# Tuning an antibody against a GspE N-terminal domain

The surface this antibody covers is mostly helical, with aromatic and aliphatic side chains clustered around a loop proline and a pair of arginines to one side. It belongs to a Solirubrobacterales protein containing a type II secretion system GspE N-terminal domain. All structures and outcomes here are computed predictions, plausible but untested by experiment.

Target sequence: MDDALGIALAANLPYTGLRGFDVDARLWRYVPLQLALKERVVPLTLVADELKVAAAHADPDLSALRTHFPNLRIGVVIAPAAEIDAALARVQGPQDA

Starting antibody Fv: VH: EVQLQQSGAELVKPGASVKLSCTASGFTSKYQNLHWVKQRPEQGLEWIGRIDLFDGETKYDPKFQGKATITADTSSNSAYLQLSSLTSEDTAVYYCSRSLNTIALDYWGQGTLVTVSA VL: DIQMTQSPSSLSASLGGKVTITCKASQDVHGFLAWYQHKPGKGPRLLIHYGDTLQPGIPSRFSGSGSGRDYSFSISNLEPEDIATYYCLQYFFTYTFGGGTKLEIK

A model of the two together, with the target as the first chain:
């Protein structure tokens, strides 16, 4: 919590909590899970060609998405790393252990 | 525990259609896609297409547009591959496979042989 | 469409040796590259995904590397059960197999 808020303030980025957040399953078509795991991001919304992602760090490398979706704007929202990791674990399911 | 069981071999005549099945068990995630892959005798693997089990959205390799139709039945945890207007070029083993949200194809069925013979 | 060029198409090697197979994509696939082992009568077996990540249960003598358009796969300390055909698969939003490499052990 404190680390994420500090990261957001230092980067001048918005902050959100993810406790209880359930990602719309269709958003995972836009963010491959292996990229999400590597960059520690979770898709939040896609509205009017802006994809908002929750991120543990201020500068996730999402250049692959811009290559495949050249008209997609990507907005970063900082979230607690533990909550991002929990959301990613729910997508993978038990057989990924 | 994750398993993909495919239907049995088919012997069919040119011009006919065939429908192959793949039944998934042990799948707990709502983010699953089922894929179909073709292998002709002494040839490599060719991706046909996939269906998203969440909402039924399909994607196909352009080479298989009009040849292949992929459907799913969530009540039986099954996906189907229908092949139309069969020719000798459709003689092949057809595999089903699984991915999670565009992850690599990690689980595979045993394959179904389709033989197209006059 | 992304095309995959896999080399070589066949190779022969000695037990205990090492082999390397390559795949080149027609465009950047951003690490979304997997390697499969395929034996007659069975479904393909995923060995490596995301360029270099070993699937659980796969021996460490299998390895992958590469980035961008250029990827390599190696088997060290070759064993008789490694006789198979090997395929790369790019899976960056679409799916394309390489042409395959038939491995024989002499």
């Amino acid at each position: 919590m404190d680390d994420a808020l500090g990261i957001a303030l230092a980067a001048n980025l918005p902050y959100t909590g993810l406790r209880g957040f359930d990602v719309d399953a269709r958003l995972w078509r836009y963010v491959p899970l292996q990229l999400a795991l590597k960059e520690r991001v979770v898709p939040l919304t896609l509205v009017a060609d802006e994809l908002k992602v929750a991120a543990a760090h201020a500068d996730p490398d999402l250049s692959a998405l811009r290559t495949h979706f050249p008209n997609l704007r990507i907005g970063v929202v900082i979230a607690p790393a533990a909550e991002i990791d929990a959301a990613l674990a729910r997508v993978q399911g038990p057989q990924d252990a | 525990e994750v398993q993909l069981q495919q239907s049995g071999a088919e012997l069919v005549k040119p011009g006919a259609s065939v429908k192959l099945s793949c039944t998934a068990s042990g799948f707990t995630s709502k983010y699953q896609n089922l894929h179909w892959v073709k292998q002709r005798p002494e040839q490599g693997l060719e991706w046909i297409g996939r269906i998203d089990l969440f909402d039924g959205e399909t994607k196909y390799d352009p080479k298989f547009q009009g040849k292949a139709t992929i459907t799913a039945d969530t009540s039986s945890n099954s996906a189907y591959l229908q092949l139309s207007s069969l020719t000798s070029e459709d003689t092949a083993v057809y595999y089903c496979s699984r991915s999670l949200n565009t992850i690599a194809l990690d689980y595979w069925g045993q394959g179904t042989l389709v033989t197209v013979s006059a | 469409d992304i095309q995959m060029t896999q080399s070589p198409s066949s190779l022969s090697a000695s037990l205990g040796g090492k082999v390397t197979i390559t795949c080149k994509a027609s465009q950047d696939v951003h690490g979304f590259l997997a390697w499969y082992q395929h034996k007659p009568g069975k479904g393909p077996r995923l060995l490596i995904h995301y360029g270099d990540t070993l699937q659980p249960g796969i021996p460490s003598r299998f390895s992958g590397s590469g980035s961008g358009r250029d990827y390599s796969f190696s088997i060290s300390n070759l064993e008789p059960e490694d006789i198979a055909t090997y395929y790369c698969l790019q899976y960056f939003f679409t799916y394309t197999f390489g042409g395959g490499t038939k491995l024989e052990i002499k």

Antibody residues are marked VH or VL and numbered sequentially along each chain; unmarked residues belong to the target. Each mutant is compared with the parent sequence, meaning the best design so far.

## 1. VL Tyr50His

VL Tyr50, in CDR-L2, rests against Gln34 and Lys38. With histidine here, the mutant ranks worse. The smaller ring hydrogen-bonds to Gln34 but loses Lys38, suggesting that the new bond does not repay the lost packing.

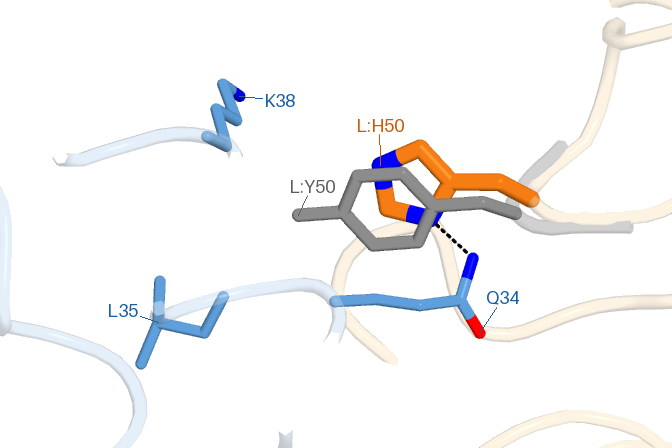
VL Tyr50His, with the old side chain gray, the new one orange, and target residues Gln34, Leu35 and Lys38 blue. In every panel, a dashed line is a polar contact in that particular model; only those that persist from model to model count as bonds in the text.

## 2. VL Phe32Pro

In CDR-L1, VL Phe32 lies against the target's Pro32. The swap to proline is predicted to be very damaging. No reliable binding pose emerges, perhaps because proline both removes an aromatic face and constrains the loop.

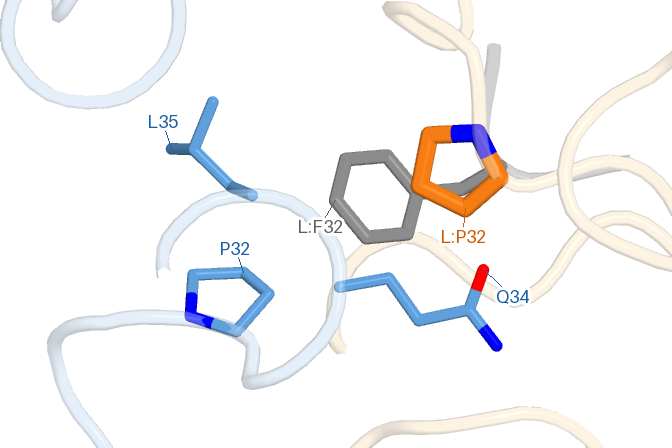
VL Phe32Pro beside target Pro32, Gln34 and Leu35.

## 3. VH Tyr31Leu and VL Phe93Asp

VH Tyr31, in CDR-H1, touches Ala25, Trp28 and Val91, while VL Phe93, in CDR-L3, sits among Tyr30, Pro32, His68 and Phe69. The double mutant ranks far worse and cannot be placed on the target with confidence. Burying a charge among those rings is a plausible cause, though neither swap is tested alone.

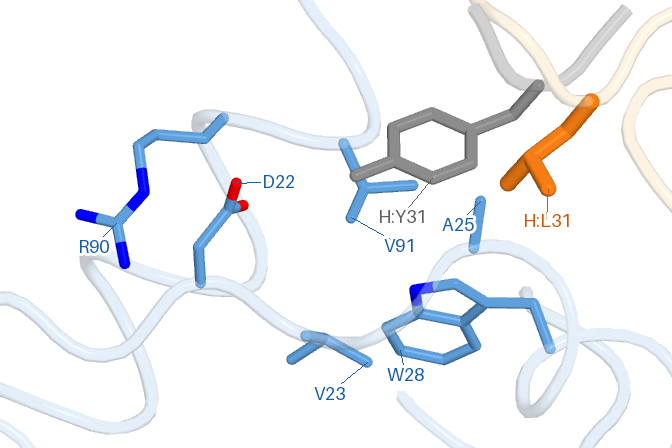
VH Tyr31Leu near Ala25, Trp28 and Val91.

## 4. VH Tyr31Leu and VH Ile103Ser

The same leucine swap now accompanies a change at VH Ile103, which meets Leu33 and Gln34 from CDR-H3. This mutant is expected to be a stronger binder and becomes the parent sequence.

The leucine touches Trp28, Leu33 and Val91, and the serine keeps Gln34. VH Ser29 gains contact with Gln92, and VH Asn101 gains a hydrogen bond to the Val31 backbone, although VL His49 loses its bond to Gln34. Smaller side chains may let the loops settle differently, but the credit belongs to the pair.

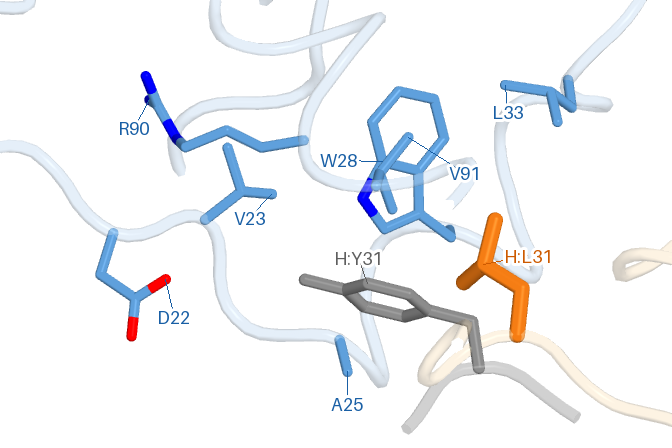
VH Tyr31Leu with Ala25, Trp28, Leu33 and Val91.

## 5. VH Asn101Tyr and VL Tyr50Phe

VH Asn101, in CDR-H3, hydrogen-bonds to the backbone of Trp28, Val31 and Leu33, and VL Tyr50 leans on Lys38. Together the swaps are predicted to be damaging. The new tyrosine touches Trp28 without those bonds, while the phenylalanine covers Gln34 and Lys38. Either bulk in CDR-H3 or the missing VL hydroxyl could be responsible.

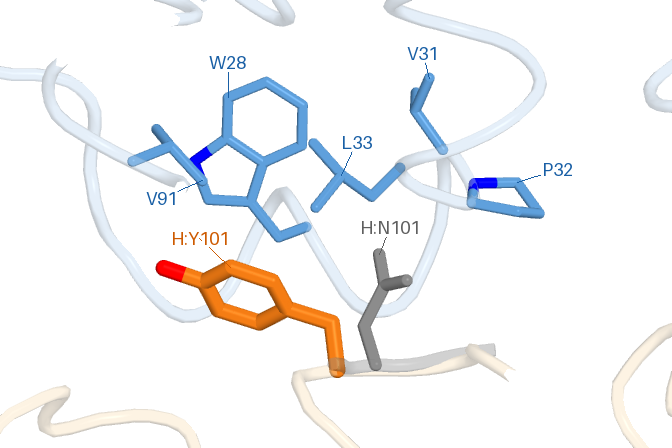
VH Asn101Tyr near Trp28, Val31, Pro32 and Leu33.

## 6. VH Arg98Pro

At the base of CDR-H3, VH Arg98 forms a salt bridge with Asp96. The proline mutant is expected to be a much weaker binder. The bridge disappears, the pose shifts, and VH Ser29 loses Val91 and Gln92. Beyond removing a charge, proline may distort the loop's foundation.

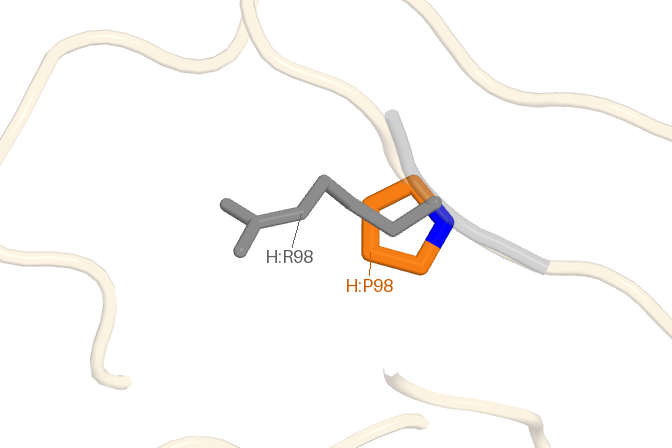
VH Arg98Pro, with the old binder laid onto the new pose and no target residue close enough to draw.

## 7. VH Asn101Val

Besides bonding to the target backbone, VH Asn101 touches Pro32 and Leu33. Valine is predicted to be advantageous here and joins the parent sequence.

It gives up the hydrogen bonds and nestles against Trp28. Elsewhere, VH Leu31 trades Trp28 for Ala25, and VH Phe54 reaches Arg29. A compact hydrophobic group may suit this spot because, unlike an amide, it costs little to take out of water.

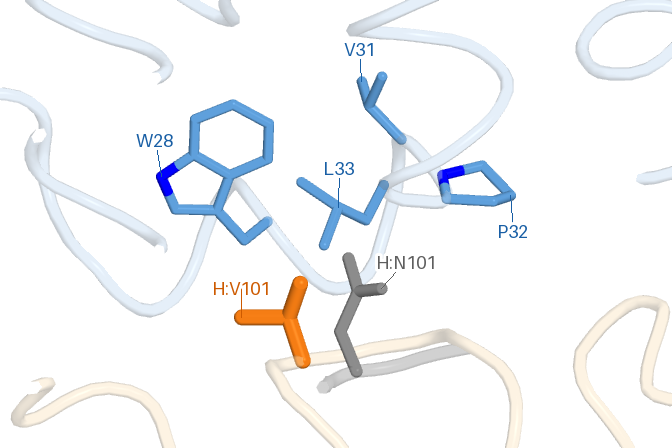
VH Asn101Val beside Trp28, Val31, Pro32 and Leu33.

## 8. VH Ser29Thr

VH Ser29, in CDR-H1, hydrogen-bonds to the Val91 backbone. Threonine is predicted to be tolerated, ranking about the same, and is not carried forward. It only grazes Arg90, Val91 and Gly93, so the serine's bond probably contributes little.

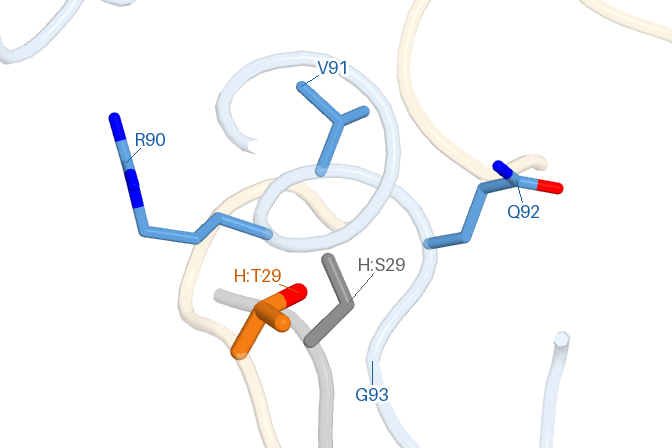
VH Ser29Thr near Arg90, Val91, Gln92 and Gly93.

## 9. VL Phe93Leu

In the current parent sequence, VL Phe93 fills a pocket lined by Tyr30, Pro32, Leu65, His68 and Phe69. The leucine mutant ranks far worse. It no longer reaches Tyr30 or Leu65, which suggests that hydrophobicity is not enough without the ring's size and flat shape.

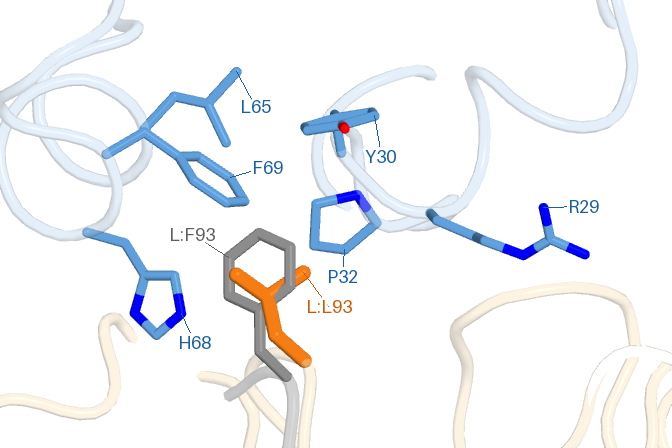
VL Phe93Leu among Tyr30, Pro32, Leu65, His68 and Phe69.

## 10. VL Phe93Tyr

This swap adds a hydroxyl to the ring in that same pocket. A much weaker binder is expected. Only the His68 contact survives, probably because the pocket cannot accommodate a polar tip and the ring is displaced.

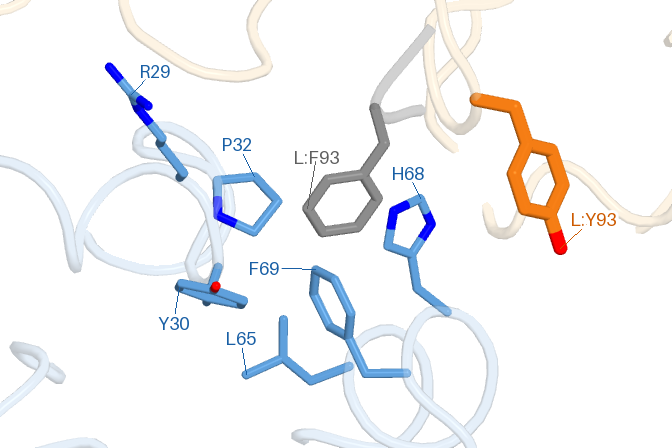
VL Phe93Tyr among Tyr30, Pro32, Leu65, His68 and Phe69.

## 11. VH Leu100Gly and VH Ala104Pro

Within CDR-H3, VH Leu100 touches Leu33 and Gln92, while VH Ala104 has no consistent target contact. The mutant ranks worse. Neither new residue holds a contact, and the pose shifts, bringing VH Thr28 to Gln95 and Asp96. Lost packing and altered backbone flexibility are both possible causes.

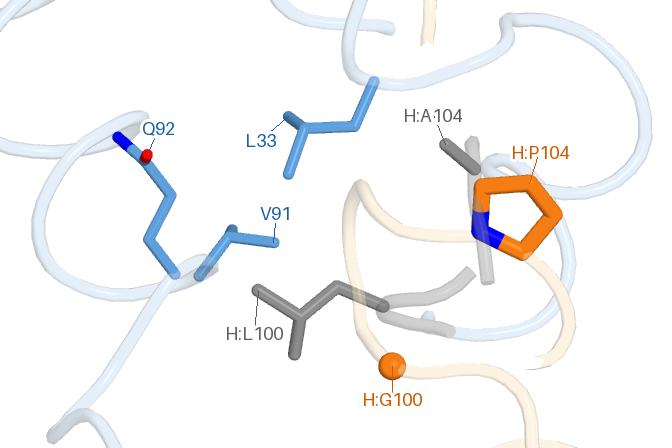
VH Leu100Gly and VH Ala104Pro with Leu33, Val91 and Gln92.

## 12. VH Leu31Pro and VH Asp55Ser

VH Leu31 contacts Ala25 and Val91, and VH Asp55, in CDR-H2, forms a salt bridge with Arg29. This pair of swaps is predicted to be highly damaging. Proline retains only Ala25, and serine merely brushes Arg26. The cost may come from the lost bridge, a disturbed CDR-H1, or both.

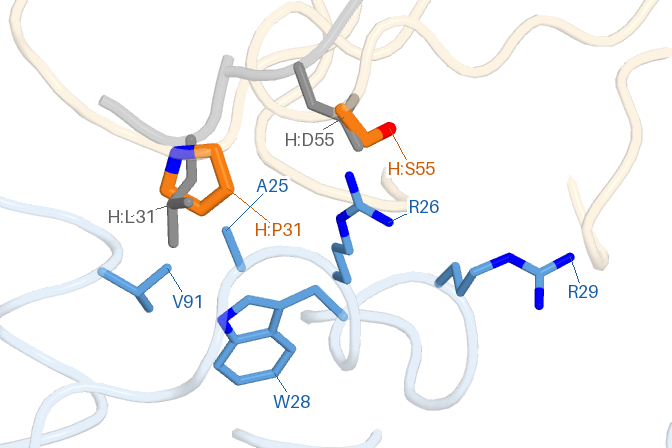
VH Leu31Pro and VH Asp55Ser with Ala25, Arg26, Arg29 and Val91.

## 13. VH Asp55Gln and VH Val101Trp

VH Asp55 pairs with Arg29, and VH Val101 sits against Trp28. With both replaced, the antibody is expected to be a far weaker binder. Glutamine hydrogen-bonds to Arg29 and tryptophan spreads across Trp28 and Arg29, but VH Asp52 also loses its salt bridge to that arginine. The new contacts seem a poor exchange for charge pairing.

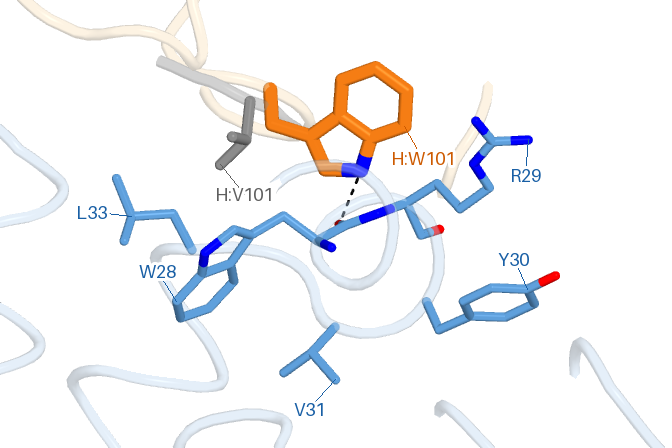
VH Val101Trp near Trp28, Arg29 and Leu33.

## 14. VL Phe93Val

A short, branched side chain replaces the ring that spans the pocket from Tyr30 to Phe69. The swap is predicted to be severely damaging. Valine reaches only His68, presumably leaving much of the pocket empty.

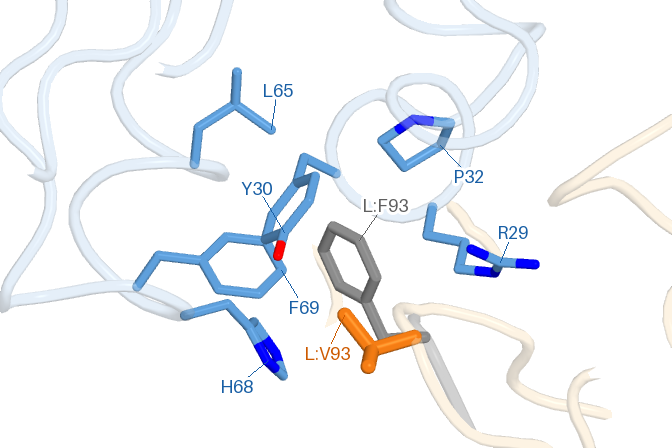
VL Phe93Val among Tyr30, Pro32, Leu65, His68 and Phe69.

## 15. VH Leu100Val

VH Leu100 lies against Leu33 and Gln92. The valine mutant ranks about level with the parent sequence, which stays unchanged. Valine keeps Leu33 and exchanges Gln92 for Val91, so either aliphatic residue appears adequate.

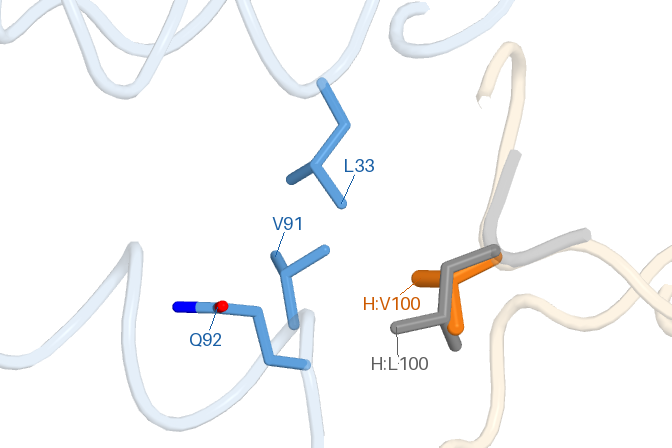
VH Leu100Val beside Leu33, Val91 and Gln92.

## 16. VH Leu31Met and VL Phe32Trp

VH Leu31 meets Ala25 and Val91, while VL Phe32 covers the target's Pro32 and Leu35. This combination ranks far worse. Both replacements keep those partners, with methionine adding Trp28 and tryptophan adding Ala64, though VH Ser103 loses Leu33. The contacts do not explain so large a drop.

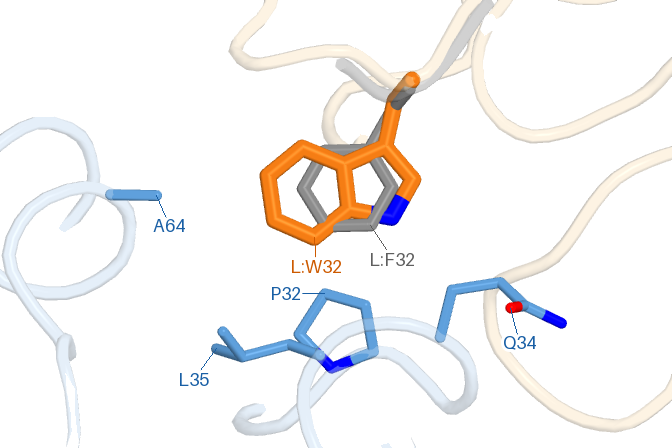
VL Phe32Trp with target Pro32, Gln34, Leu35 and Ala64.

## 17. VH Gly26Glu and VH Leu31Met

The methionine swap returns alongside a change at VH Gly26, a CDR-H1 residue that skims Gln95. The mutant is expected to be a weaker binder. Methionine again adds Trp28, while glutamate lands near the like-charged Asp96. Repulsion is a reasonable suspect, but methionine may share the blame.

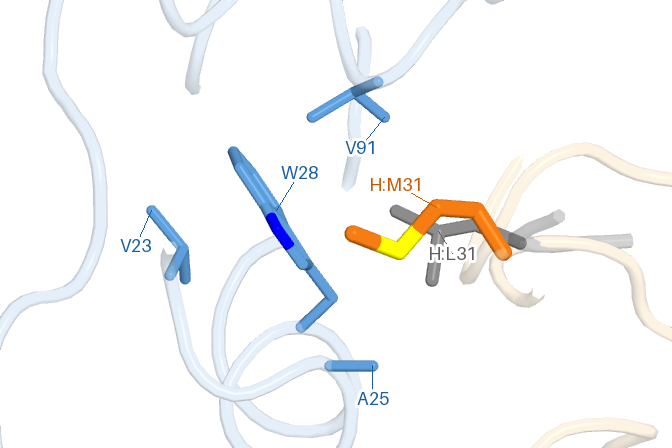
VH Leu31Met near Val23, Ala25, Trp28 and Val91.

## 18. VH Thr102Ser and VL Tyr50Val

VH Thr102, in CDR-H3, touches Pro32 and shares a backbone-to-backbone hydrogen bond with Leu33; VL Tyr50 contacts Gln34 and Lys38. These swaps are predicted to be damaging. Serine keeps Pro32 but bonds to the Trp28 backbone instead, and valine falls short of Lys38. VH Leu100 and VH Ser103 also lose Leu33, so looser packing on both chains may be the cause.

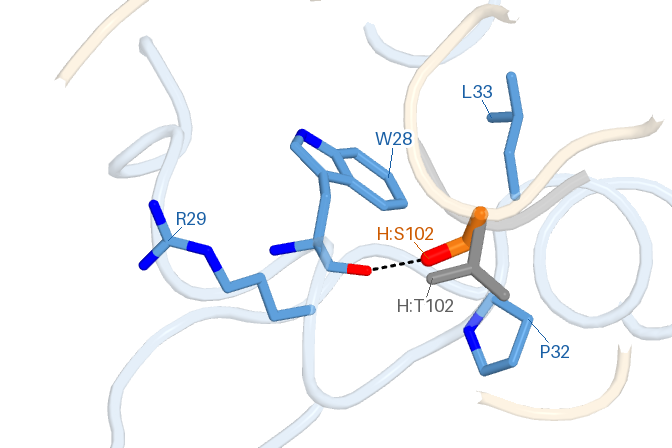
VH Thr102Ser beside Trp28, Arg29, Pro32 and Leu33.

## The resulting design

The best design is mutant 7, which carries VH Tyr31Leu, VH Asn101Val and VH Ile103Ser with an unchanged VL. It ranks far better than the starting antibody, and its interface is predicted with confidence.

Final sequence: VH: EVQLQQSGAELVKPGASVKLSCTASGFTSKLQNLHWVKQRPEQGLEWIGRIDLFDGETKYDPKFQGKATITADTSSNSAYLQLSSLTSEDTAVYYCSRSLVTSALDYWGQGTLVTVSA VL: DIQMTQSPSSLSASLGGKVTITCKASQDVHGFLAWYQHKPGKGPRLLIHYGDTLQPGIPSRFSGSGSGRDYSFSISNLEPEDIATYYCLQYFFTYTFGGGTKLEIK

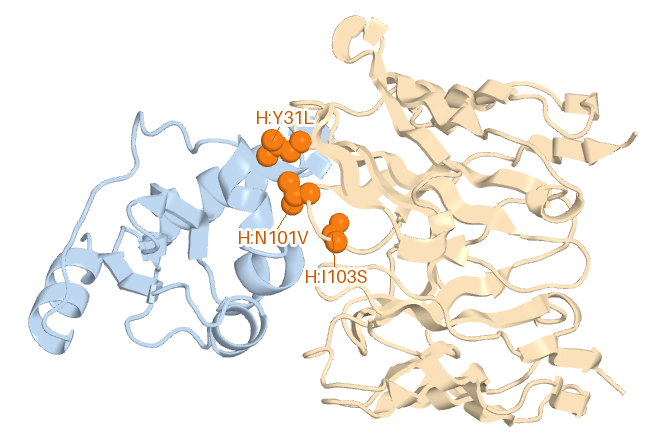
The final complex, with the target pale blue, the antibody pale orange and the changed side chains as orange spheres.

## What this target wants

The predictions most clearly favor phenylalanine at VL 93, in the pocket formed by Tyr30, Pro32, Leu65, His68 and Phe69. Even leucine and tyrosine rank far worse there. They also favor keeping VL Phe32 over the target's Pro32 and Leu35, and VL Tyr50 within reach of Lys38.

Around Trp28, Leu33 and Val91, modest side chains fare best: valine at VH 101, leucine or valine at VH 100, and VH Leu31 together with VH Ser103. The best design also retains the backbone bond from VH Thr102 to Leu33 and meets Arg29 with the acidic VH Asp52, VH Asp55 and VH Glu57, although no single swap tests these contacts.

The modelled results argue against proline in these loops, and more tentatively against large rings at VH 101 or acidic residues in the aromatic pocket or beside Asp96. On this surface, they favor a side chain that fits over one that simply adds contacts or hydrogen bonds.